A methionine on one strand of the target lies at the centre of this site, ringed by the antibody's heavy-chain side chains and flanked by a helix and glycine-rich loops. The target is a bacterial Activator of Hsp90 ATPase homologue 1/2-like C-terminal domain-containing protein, and the binder is an antibody Fv. Nothing here is measured: every structure and outcome is computed.

Target: MSTVIHQEIRFNVSPNHLYEALTDATKFAKVTGGAPTEIGSEEGDSFSLFGGMITGRNIELVPNERIVQAWRAGNWEAGVYSIAKFEFKELGNETQLVFTHTAFPEAQGEHLGTGWHENYWKPLENYFT

Starting design: VH: QVQLQESGPGLVKPSETLSLTCTVSGFSIFGFWLHWVRQAPGKGLEWLGVIDPFGITNYNTPFTSRLTISVDTSKNQFSLKLSSVTAADTAVYYCARGGPLVFEHWGQGTLVTVSS VL: EIVLTQSPDFQSVTPKEKVTITCRASQSVVLSLHWYQQKPDQSPKLLIKHTSKLHSGIPSRFSGSGSGTDFTLTINSLEAEDAATYYCQQFYQLPVTFGQGTKLEIK

Co-folded model of the target and the binder:
């Protein structure tokens, strides 16, 4: 209800390129300008982004279609997780990313929305140019 | 005309808390990686920590128990508090802004002396 | 943590000469290294990002190269205004660390 982030972003690449940029540790590291990145390749595997500032686990990985993560900030209270969902819709030669983030601490919502744009979408747009 | 300017007391007594504010103009601090870096007299640069656009902090290991970085978006300011200071904390303190882990814009720095 | 060791600590240089400063990392940082210039009584200034990308407004006489553990900052045709201390910084692993600095002075 009150703590849902919904964002839609268009990228000038096919869904497989966007999916790989979000799921491959080497590619995601390049997207972020080389920030420390670890991402396991299978459902249930952990990830650690920006040197552990963001951590979590893969809940569902549907190649080129959907990513669902248990996602948390490193400074959240222990045991607090959120759900991040990335859905890829092919639009001609482009991809529409439909992003939904739920179950995060309510006080974080304003900052989290900005963080997704600045840490993910803008760097991804730059990576694909 | 991006400007960062550090402010706070130039003299702090041992065991007290060093408190600095970085006032920012020419951009909103909302959405940037905001850092504190210091430089002891005659020494090199030492990264203290960061707060990112998600509001997530990361502090250099020696400072994890003493350092707090916070943001006040209504004042377009971010701050540093370093508790239990000693003479070893005497330094020029810089605030800086940039992308992830790069310092593109720096304040002019403020000297803080820790002395009785 | 990753230790960055610069060479030399100090160098007396002549205008118009080519100057080379090295930075060696204690482990591979791939290409995740920046260079900064700090003139006396001034704040540091970003010169080069990601090993070799010249920052906006920086003169083309500055260049960077390297990978892994060995990195180089080069100043082609040194100018008097380049007298400063230069720092490398890695961002491959937290915490962020800097080299100890290389001071260049004009002869």
């Amino acid at each position: 209800m009150s703590t849902v982030i919904h964002q839609e972003i268009r990228f000038n690449v096919s869904p497989n390129h966007l999916y790989e940029a979000l799921t491959d540790a080497t590619k995601f590291a390049k997207v972020t300008g080389g920030a420390p990145t670890e991402i396991g390749s299978e459902e249930g595997d952990s990830f650690s982004l920006f040197g552990g500032m963001i951590t979590g686990r893969n809940i569902e990985l549907v190649p080129n279609e959907r990513i669902v993560q248990a996602w948390r900030a490193g400074n959240w209270e222990a045991g607090v997780y959120s759900i991040a969902k990335f859905e890829f819709k092919e639009l001609g030669n482009e991809t529409q990313l439909v992003f939904t983030h739920t179950a995060f601490p309510e006080a974080q919502g304003e900052h989290l929305g900005t963080g997704w744009h600045e840490n993910y979408w803008k760097p991804l747009e730059n990576y694909f140019t | 005309q991006v400007q960062l300017q550090e402010s706070g007391p130039g003299l702090v007594k041992p065991s007290e808390t060093l408190s600095l504010t970085c006032t920012v103009s020419g951009f909103s601090i909302f959405g940037f990686w905001l850092h504190w870096v210091r430089q002891a007299p005659g020494k090199g640069l030492e990264w203290l920590g960061v707060i990112d656009p998600f509001g997530i902090t990361n502090y250099n290991t020696p400072f994890t128990s003493r350092l707090t970085i916070s943001v006040d978006t209504s004042k377009n300011q971010f701050s540093l508090k370093l508790s239990s200071v000693t003479a070893a904390d005497t330094a020029v303190y810089y605030c800086a802004r940039g992308g992830p882990l790069v310092f593109e814009h720096w304040g002019q720095g403020t000297l803080v002396t820790v002395s009785s | 943590e990753i230790v960055l060791t610069q060479s030399p600590d100090f160098q007396s240089v002549t205008p118009k000469e080519k100057v080379t400063i090295t930075c060696r990392a204690s482990q591979s940082v791939v290409l995740s290294l920046h260079w900064y210039q700090q003139k006396p009584d001034q704040s540091p200034k970003l010169l080069i990002k990601h090993t070799s990308k010249l920052h906006s407004g920086i003169p083309s006489r500055f260049s960077g190269s390297g990978s892994g553990t060995d990195f180089t900052l080069t100043i082609n045709s040194l100018e008097a205004e380049d007298a400063a201390t230069y720092y490398c910084q890695q961002f491959y692993q937290l915490p962020v660390t800097f080299g100890q600095g290389t001071k260049l002075e004009i002869k």

Numbering runs sequentially along each chain. Binder residues are marked heavy or light, and unmarked residues belong to the target. Each mutant is built on and compared with the parent, the best design so far.

## Mutant 1

Heavy p.Phe54Thr removes a CDR-H2 ring nestled among Ile54, Trp71, Leu112, Gly115, Trp116, Asn119 and Tyr120. Light p.Ser32Glu replaces a CDR-L1 serine that grazes Gly34. Can this pair be ordered without fear of losing binding?

No, predicted binding drops sharply, and no reliable complex emerges. Threonine is probably too small for that largely hydrophobic pocket, though the glutamate may share the blame.

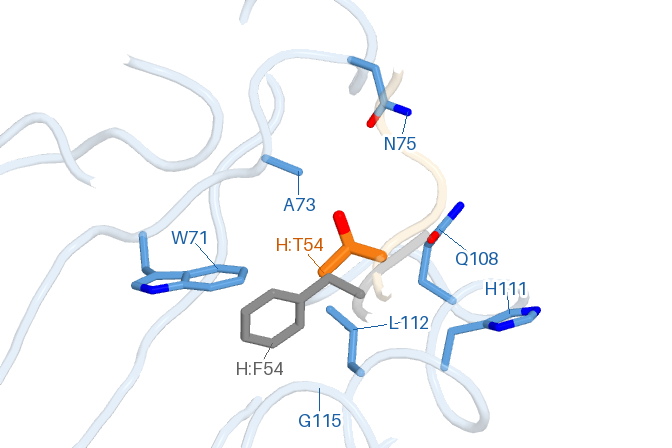
Heavy p.Phe54Thr is overlaid on the parent's pose, old side chain gray and new orange, with target residues including Trp71 and Leu112 in blue. The close-ups each come from a single predicted structure, whose polar contacts are dashed; only those that persist from model to model count as bonds in the text.

## Mutant 2

In CDR-H2, heavy Asp52 touches Met53 and hydrogen-bonds to Asn119, while heavy Ile56 lies against Met53, Ile54 and Ala73. Do heavy p.Asp52Asn and heavy p.Ile56Ala sacrifice binding strength?

Yes, modelled strength falls. Both new residues contact only Met53, so the lost hydrogen bond, the reduced hydrophobic cover or both are plausible causes.

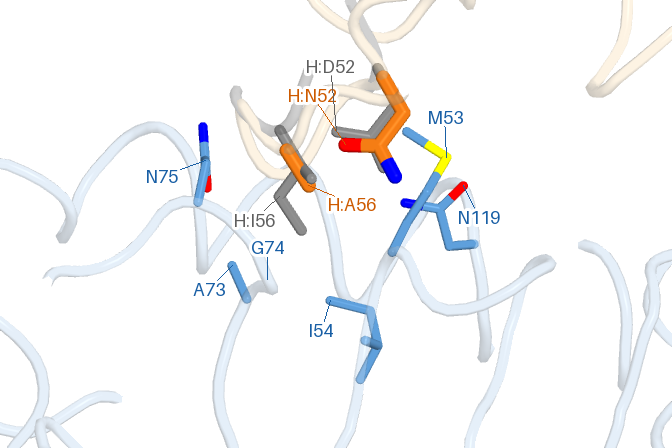
Heavy p.Asp52Asn and heavy p.Ile56Ala appear with Met53, Ile54, Ala73 and Asn119.

## Mutant 3

Heavy Pro53 rests on the helix at Glu118 and Asn119, and heavy Thr57 brushes Met53 and Asn75. Does a mutant with heavy p.Pro53Leu and heavy p.Thr57Ser outperform the parent?

No, it is predicted to underperform badly, and its placement is uncertain. Proline's constrained backbone may shape CDR-H2, although neither edit is tested alone.

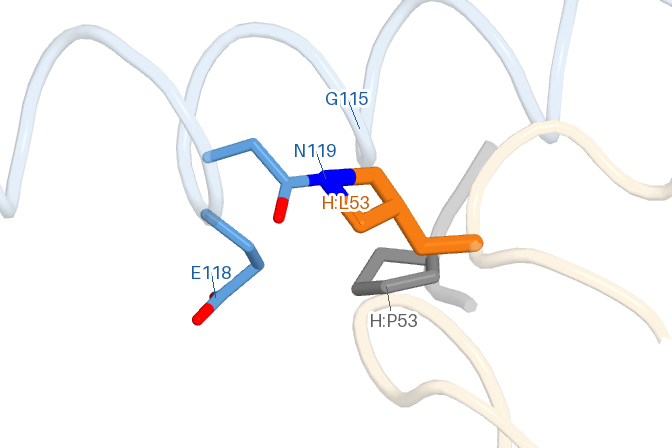
Heavy p.Pro53Leu is shown with Gly115, Glu118 and Asn119.

## Mutant 4

Heavy p.Phe54Asn replaces the ring in the Trp71 pocket, and light p.Leu94Tyr replaces a CDR-L3 leucine lying against Gly51. Would they hurt how the binder sticks?

Yes, they are predicted to hurt greatly, leaving no dependable bound structure. A small polar amide seems a poor match for the pocket, and tyrosine may crowd the Gly51 loop.

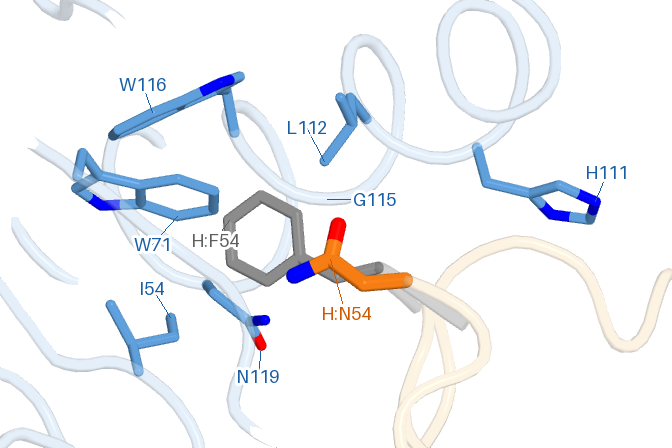
Heavy p.Phe54Asn is overlaid on the parent's pose beside Ile54, Trp71 and Trp116.

## Mutant 5

Heavy Leu101 in CDR-H3 and light Tyr92 in CDR-L3 each skim Pro36. With heavy p.Leu101Phe and light p.Tyr92Asn, is the binder stronger or weaker than the parent?

Neither: computed binding is about the same, and the parent stays. The phenylalanine grazes Phe50 and the asparagine grazes Pro36, suggesting that both positions are peripheral in this design.

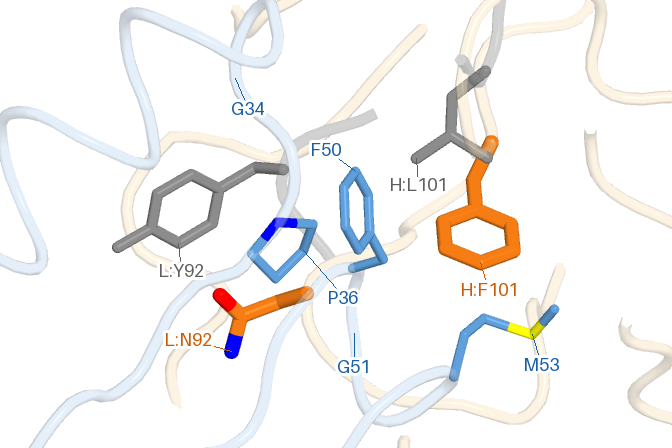
Heavy p.Leu101Phe and light p.Tyr92Asn appear with Pro36 and Phe50.

## Mutant 6

Heavy Val50 sits against Met53, and light Leu94 against Gly51. What do heavy p.Val50Trp and light p.Leu94Arg do to affinity?

Predicted affinity decreases steeply, with no trustworthy pose to inspect. Either larger side chain could overfill the space along the Gly51 to Met53 stretch.

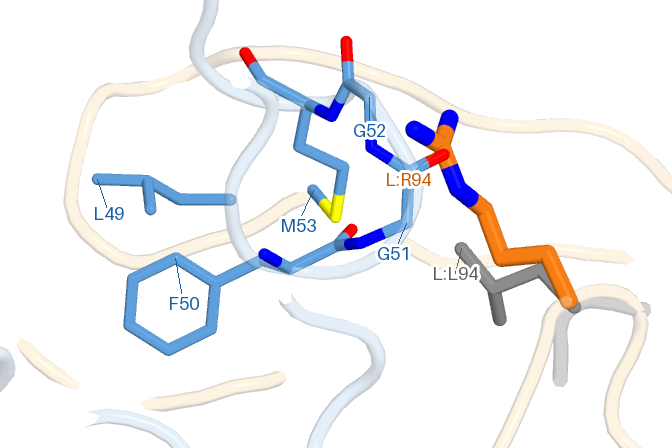
Light p.Leu94Arg is overlaid on the parent's pose near Phe50, Gly51 and Met53.

## Mutant 7

Heavy p.Phe54Tyr adds a hydroxyl to the ring in the Trp71 pocket. Heavy p.Pro100Glu replaces a CDR-H3 proline in faint contact with Thr32 and Phe50. Is this pair safe to order without losing binding?

No, binding is expected to fall a long way, and the binder cannot be placed with confidence. Burying a hydroxyl or a charge may be costly, as may loosening CDR-H3.

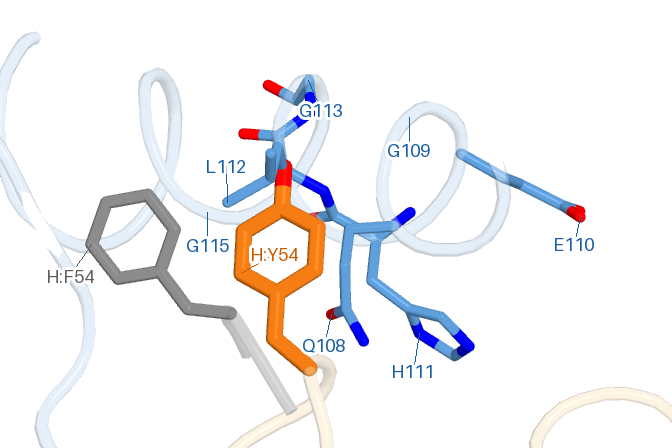
Heavy p.Phe54Tyr is overlaid on the parent's pose near His111, Leu112 and Gly115.

## Mutant 8

Light Ser32 only just reaches Gly34, and light Gln93 only just reaches Pro36. Do light p.Ser32Tyr and light p.Gln93Arg give up binding strength?

No, predicted strength improves greatly, and this mutant becomes the parent. The tyrosine lies against Pro36, and the arginine forms a salt bridge with Glu38. Nearby, light His50 now meets Gly34, and light Tyr92 hydrogen-bonds to Glu38. An aromatic face suits a proline ring and a positive charge suits a carboxylate, so together the edits probably give the light chain a real grip on this loop.

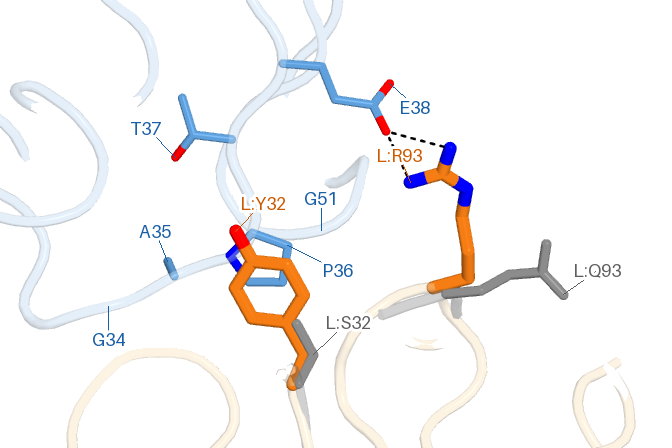
Light p.Ser32Tyr and light p.Gln93Arg appear with Gly34, Pro36 and Glu38, the old binder overlaid on the new pose.

## Mutant 9

In this parent, heavy Pro100 rests against Ala35 and Phe50, and light Leu94 against Gly51 and Met53. Does a mutant with heavy p.Pro100Trp and light p.Leu94Thr outperform it?

No, it falls far short in the prediction. Tryptophan keeps the proline's partners, but threonine loses Met53 and scarcely reaches Gly51, while light His50 no longer rests on Gly34. Thinner light-chain contact or a reshaped CDR-H3 could be responsible.

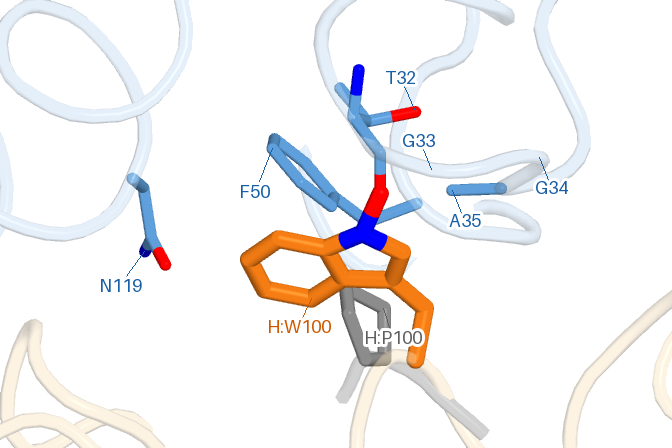
Heavy p.Pro100Trp is shown with Gly34, Ala35 and Phe50.

## Mutant 10

Heavy Leu101 brushes Pro36, Phe50 and Gly51, and light Arg93 pairs with Glu38. Would heavy p.Leu101Val and light p.Arg93Tyr hurt the binder's hold?

Yes, they are predicted to hurt. Valine meets Pro36, and tyrosine replaces the salt bridge with a hydrogen bond. The light chain gains contacts elsewhere, but heavy Trp33 loses its hydrogen bond to Asn119, heavy Pro100 its contact with Phe50, and light His50 its contact with Gly34. The losses apparently outweigh the gains.

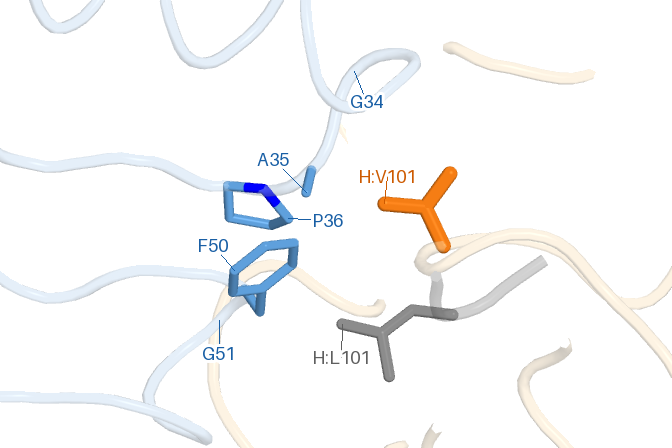
Heavy p.Leu101Val is shown with Ala35, Pro36 and Phe50.

## Mutant 11

Heavy Phe30 in CDR-H1 leans on Thr114, and heavy Phe54 fills the Trp71 pocket. Do heavy p.Phe30His and heavy p.Phe54Tyr make a stronger binder or a weaker one?

A weaker one, as modelled. Histidine keeps Thr114, and tyrosine stays in the pocket but loses Tyr120. Heavy Asp52 loses its hydrogen bond to Asn119, though light Leu94 gains a backbone hydrogen bond with Gly51. The pocket seems to admit the hydroxyl at some cost to fit, but the histidine may also contribute.

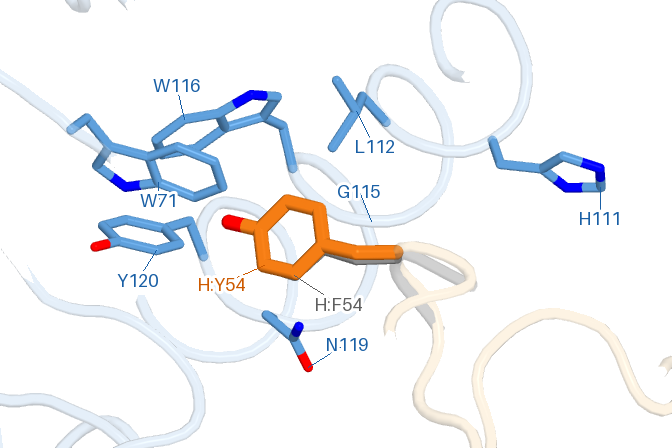
Heavy p.Phe54Tyr appears with Trp71, Trp116, Asn119 and Tyr120.

## Mutant 12

Heavy p.Leu101Val shortens the side chain skimming Pro36, Phe50 and Gly51, and light p.Arg93Leu replaces the partner of Glu38. How does affinity respond?

Computed affinity decreases. Valine contacts Ala35, leucine merely grazes Gly51, and light Phe91 loses Pro36. The missing salt bridge is a likely cause here and in mutant 10, but both also carry the valine.

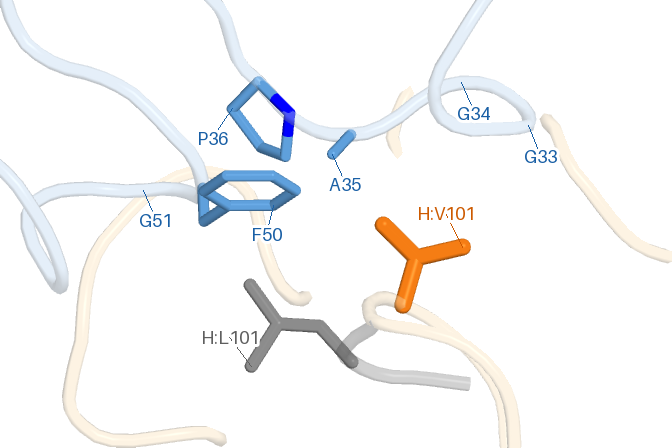
Heavy p.Leu101Val appears with Ala35, Pro36 and Gly51.

## Mutant 13

Heavy Pro53 sits on Glu118 and Asn119, and heavy Ile56 on Met53 and Ala73. Can heavy p.Pro53Leu and heavy p.Ile56Tyr be ordered with no worry about binding?

No, predicted binding drops severely. Leucine keeps the proline's partners, while tyrosine leaves Met53, keeps Ala73, reaches Leu112 and hydrogen-bonds to Trp76 and Gln108. However, heavy Trp33 and heavy Asp52 lose their hydrogen bonds to Asn119, and heavy Pro100 loses Phe50. The new contacts seem to come at the expense of the central ones.

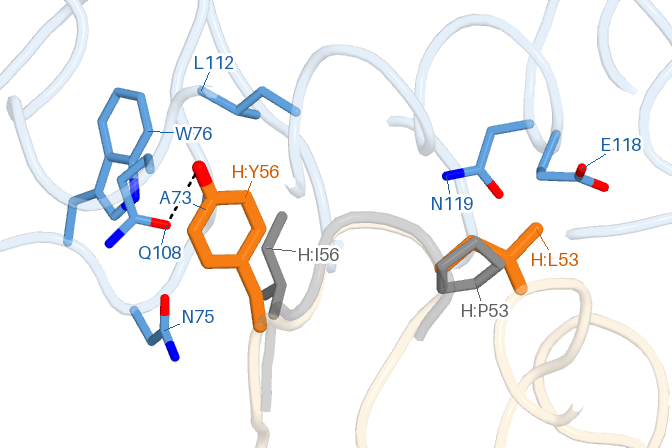
Heavy p.Pro53Leu and heavy p.Ile56Tyr appear with Trp76, Gln108, Glu118 and Asn119.

## Mutant 14

Heavy Phe30 touches Thr114, while light Thr51 in CDR-L2 has no lasting target contact. Do heavy p.Phe30Lys and light p.Thr51Ala sacrifice binding strength?

No, predicted strength improves, and this mutant becomes the parent. Lysine still touches Thr114 and alanine makes no steady contact, so these contacts do not explain the gain. Attraction between the lysine and Glu118 is possible, as is an indirect effect on CDR-L2.

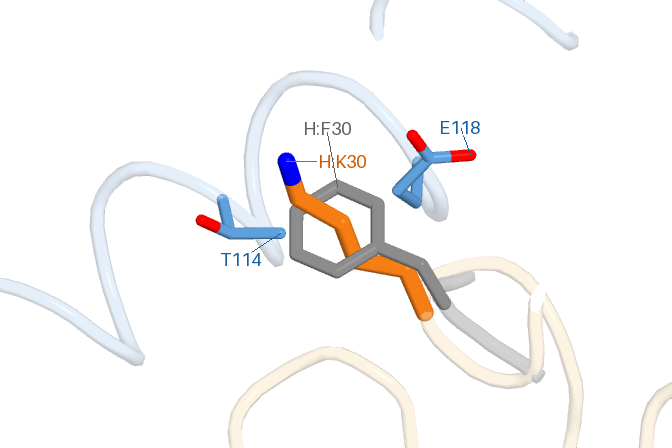
Heavy p.Phe30Lys is shown with Thr114 and Glu118.

## Mutant 15

Heavy Pro100 lies against Ala35 and Phe50, and light Tyr92 hydrogen-bonds to Glu38. Does a mutant with heavy p.Pro100Trp and light p.Tyr92Phe outperform the parent?

No, it is predicted to bind far more weakly. Tryptophan adds a hydrogen bond to the Thr32 backbone, and phenylalanine meets Pro36 but cannot bond to Glu38. Despite other gains at Ala35 and Pro36, light His50 loses Gly34 and light Phe91 loses Pro36. Both mutants with this tryptophan lose the Gly34 contact, suggesting that its bulk disturbs the light chain's seating.

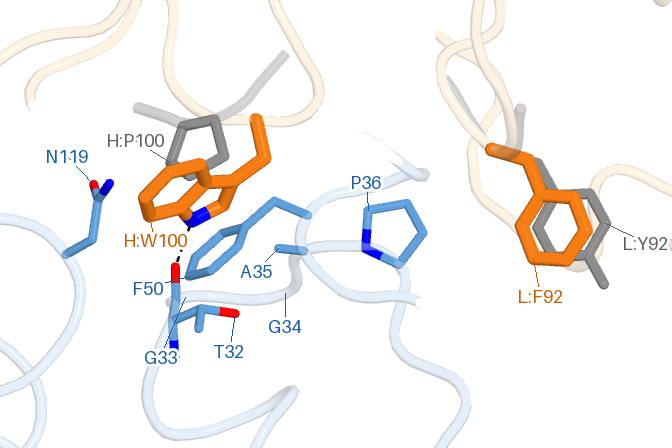
Heavy p.Pro100Trp and light p.Tyr92Phe appear with Thr32, Gly34, Pro36 and Phe50.

## Mutant 16

Heavy Ile56 contacts Met53 and Ala73, and light Leu94 contacts Gly51 and Met53. What is the effect of heavy p.Ile56Thr and light p.Leu94Phe on affinity?

Modelled affinity decreases greatly. Both positions keep their partners, threonine adds Asn75 and light Tyr32 adds Ala35, so the contacts leave the loss unexplained. Shape and hydrophobicity around Met53 may matter more than contact alone.

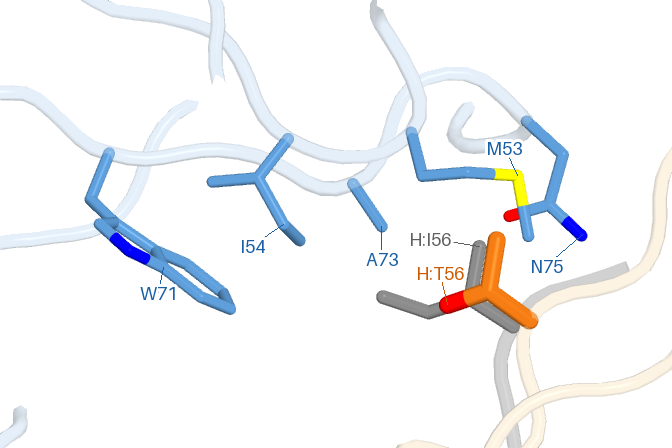
Heavy p.Ile56Thr is shown with Met53, Ala73 and Asn75.

## What the target wants

The best design is mutant 14, predicted to bind far better than the start. It carries light p.Ser32Tyr, light p.Gln93Arg, heavy p.Phe30Lys and light p.Thr51Ala.

Final design: VH: QVQLQESGPGLVKPSETLSLTCTVSGFSIKGFWLHWVRQAPGKGLEWLGVIDPFGITNYNTPFTSRLTISVDTSKNQFSLKLSSVTAADTAVYYCARGGPLVFEHWGQGTLVTVSS VL: EIVLTQSPDFQSVTPKEKVTITCRASQSVVLYLHWYQQKPDQSPKLLIKHASKLHSGIPSRFSGSGSGTDFTLTINSLEAEDAATYYCQQFYRLPVTFGQGTKLEIK

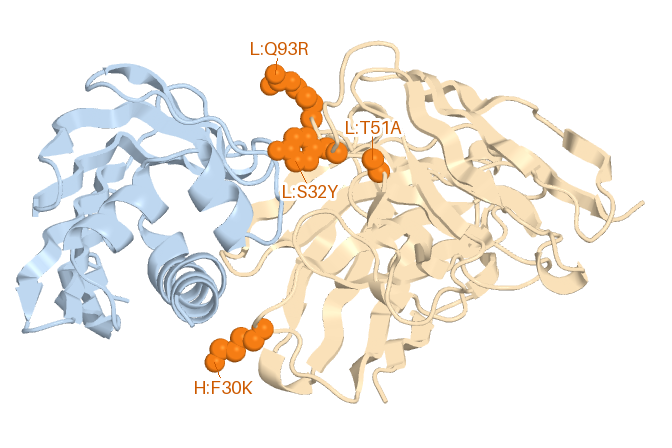
The whole final complex shows the target in pale blue, the binder in pale orange and the side chains changed from the start as orange spheres.

Because every edit comes paired, preferences at single positions are inferences. The predictions favor phenylalanine at heavy 54 for the Trp71 pocket, with heavy Trp33 and heavy Asp52 hydrogen-bonding to Asn119. Around Met53 they favor the aliphatic heavy Val50, heavy Ile56 and light Leu94, and prolines at heavy 53 and heavy 100 appear to suit their loops. Lysine at heavy 30 is favored together with alanine at light 51.

Along the Gly34 to Glu38 loop, they favor an aromatic light Tyr32 against Pro36, light His50 on Gly34, and both the hydroxyl of light Tyr92 and the charge of light Arg93 at Glu38. They disfavor polar groups in the pocket, bulkier or more polar replacements around Met53, tryptophan at heavy 100, and new contacts that cost the hydrogen bonds to Asn119.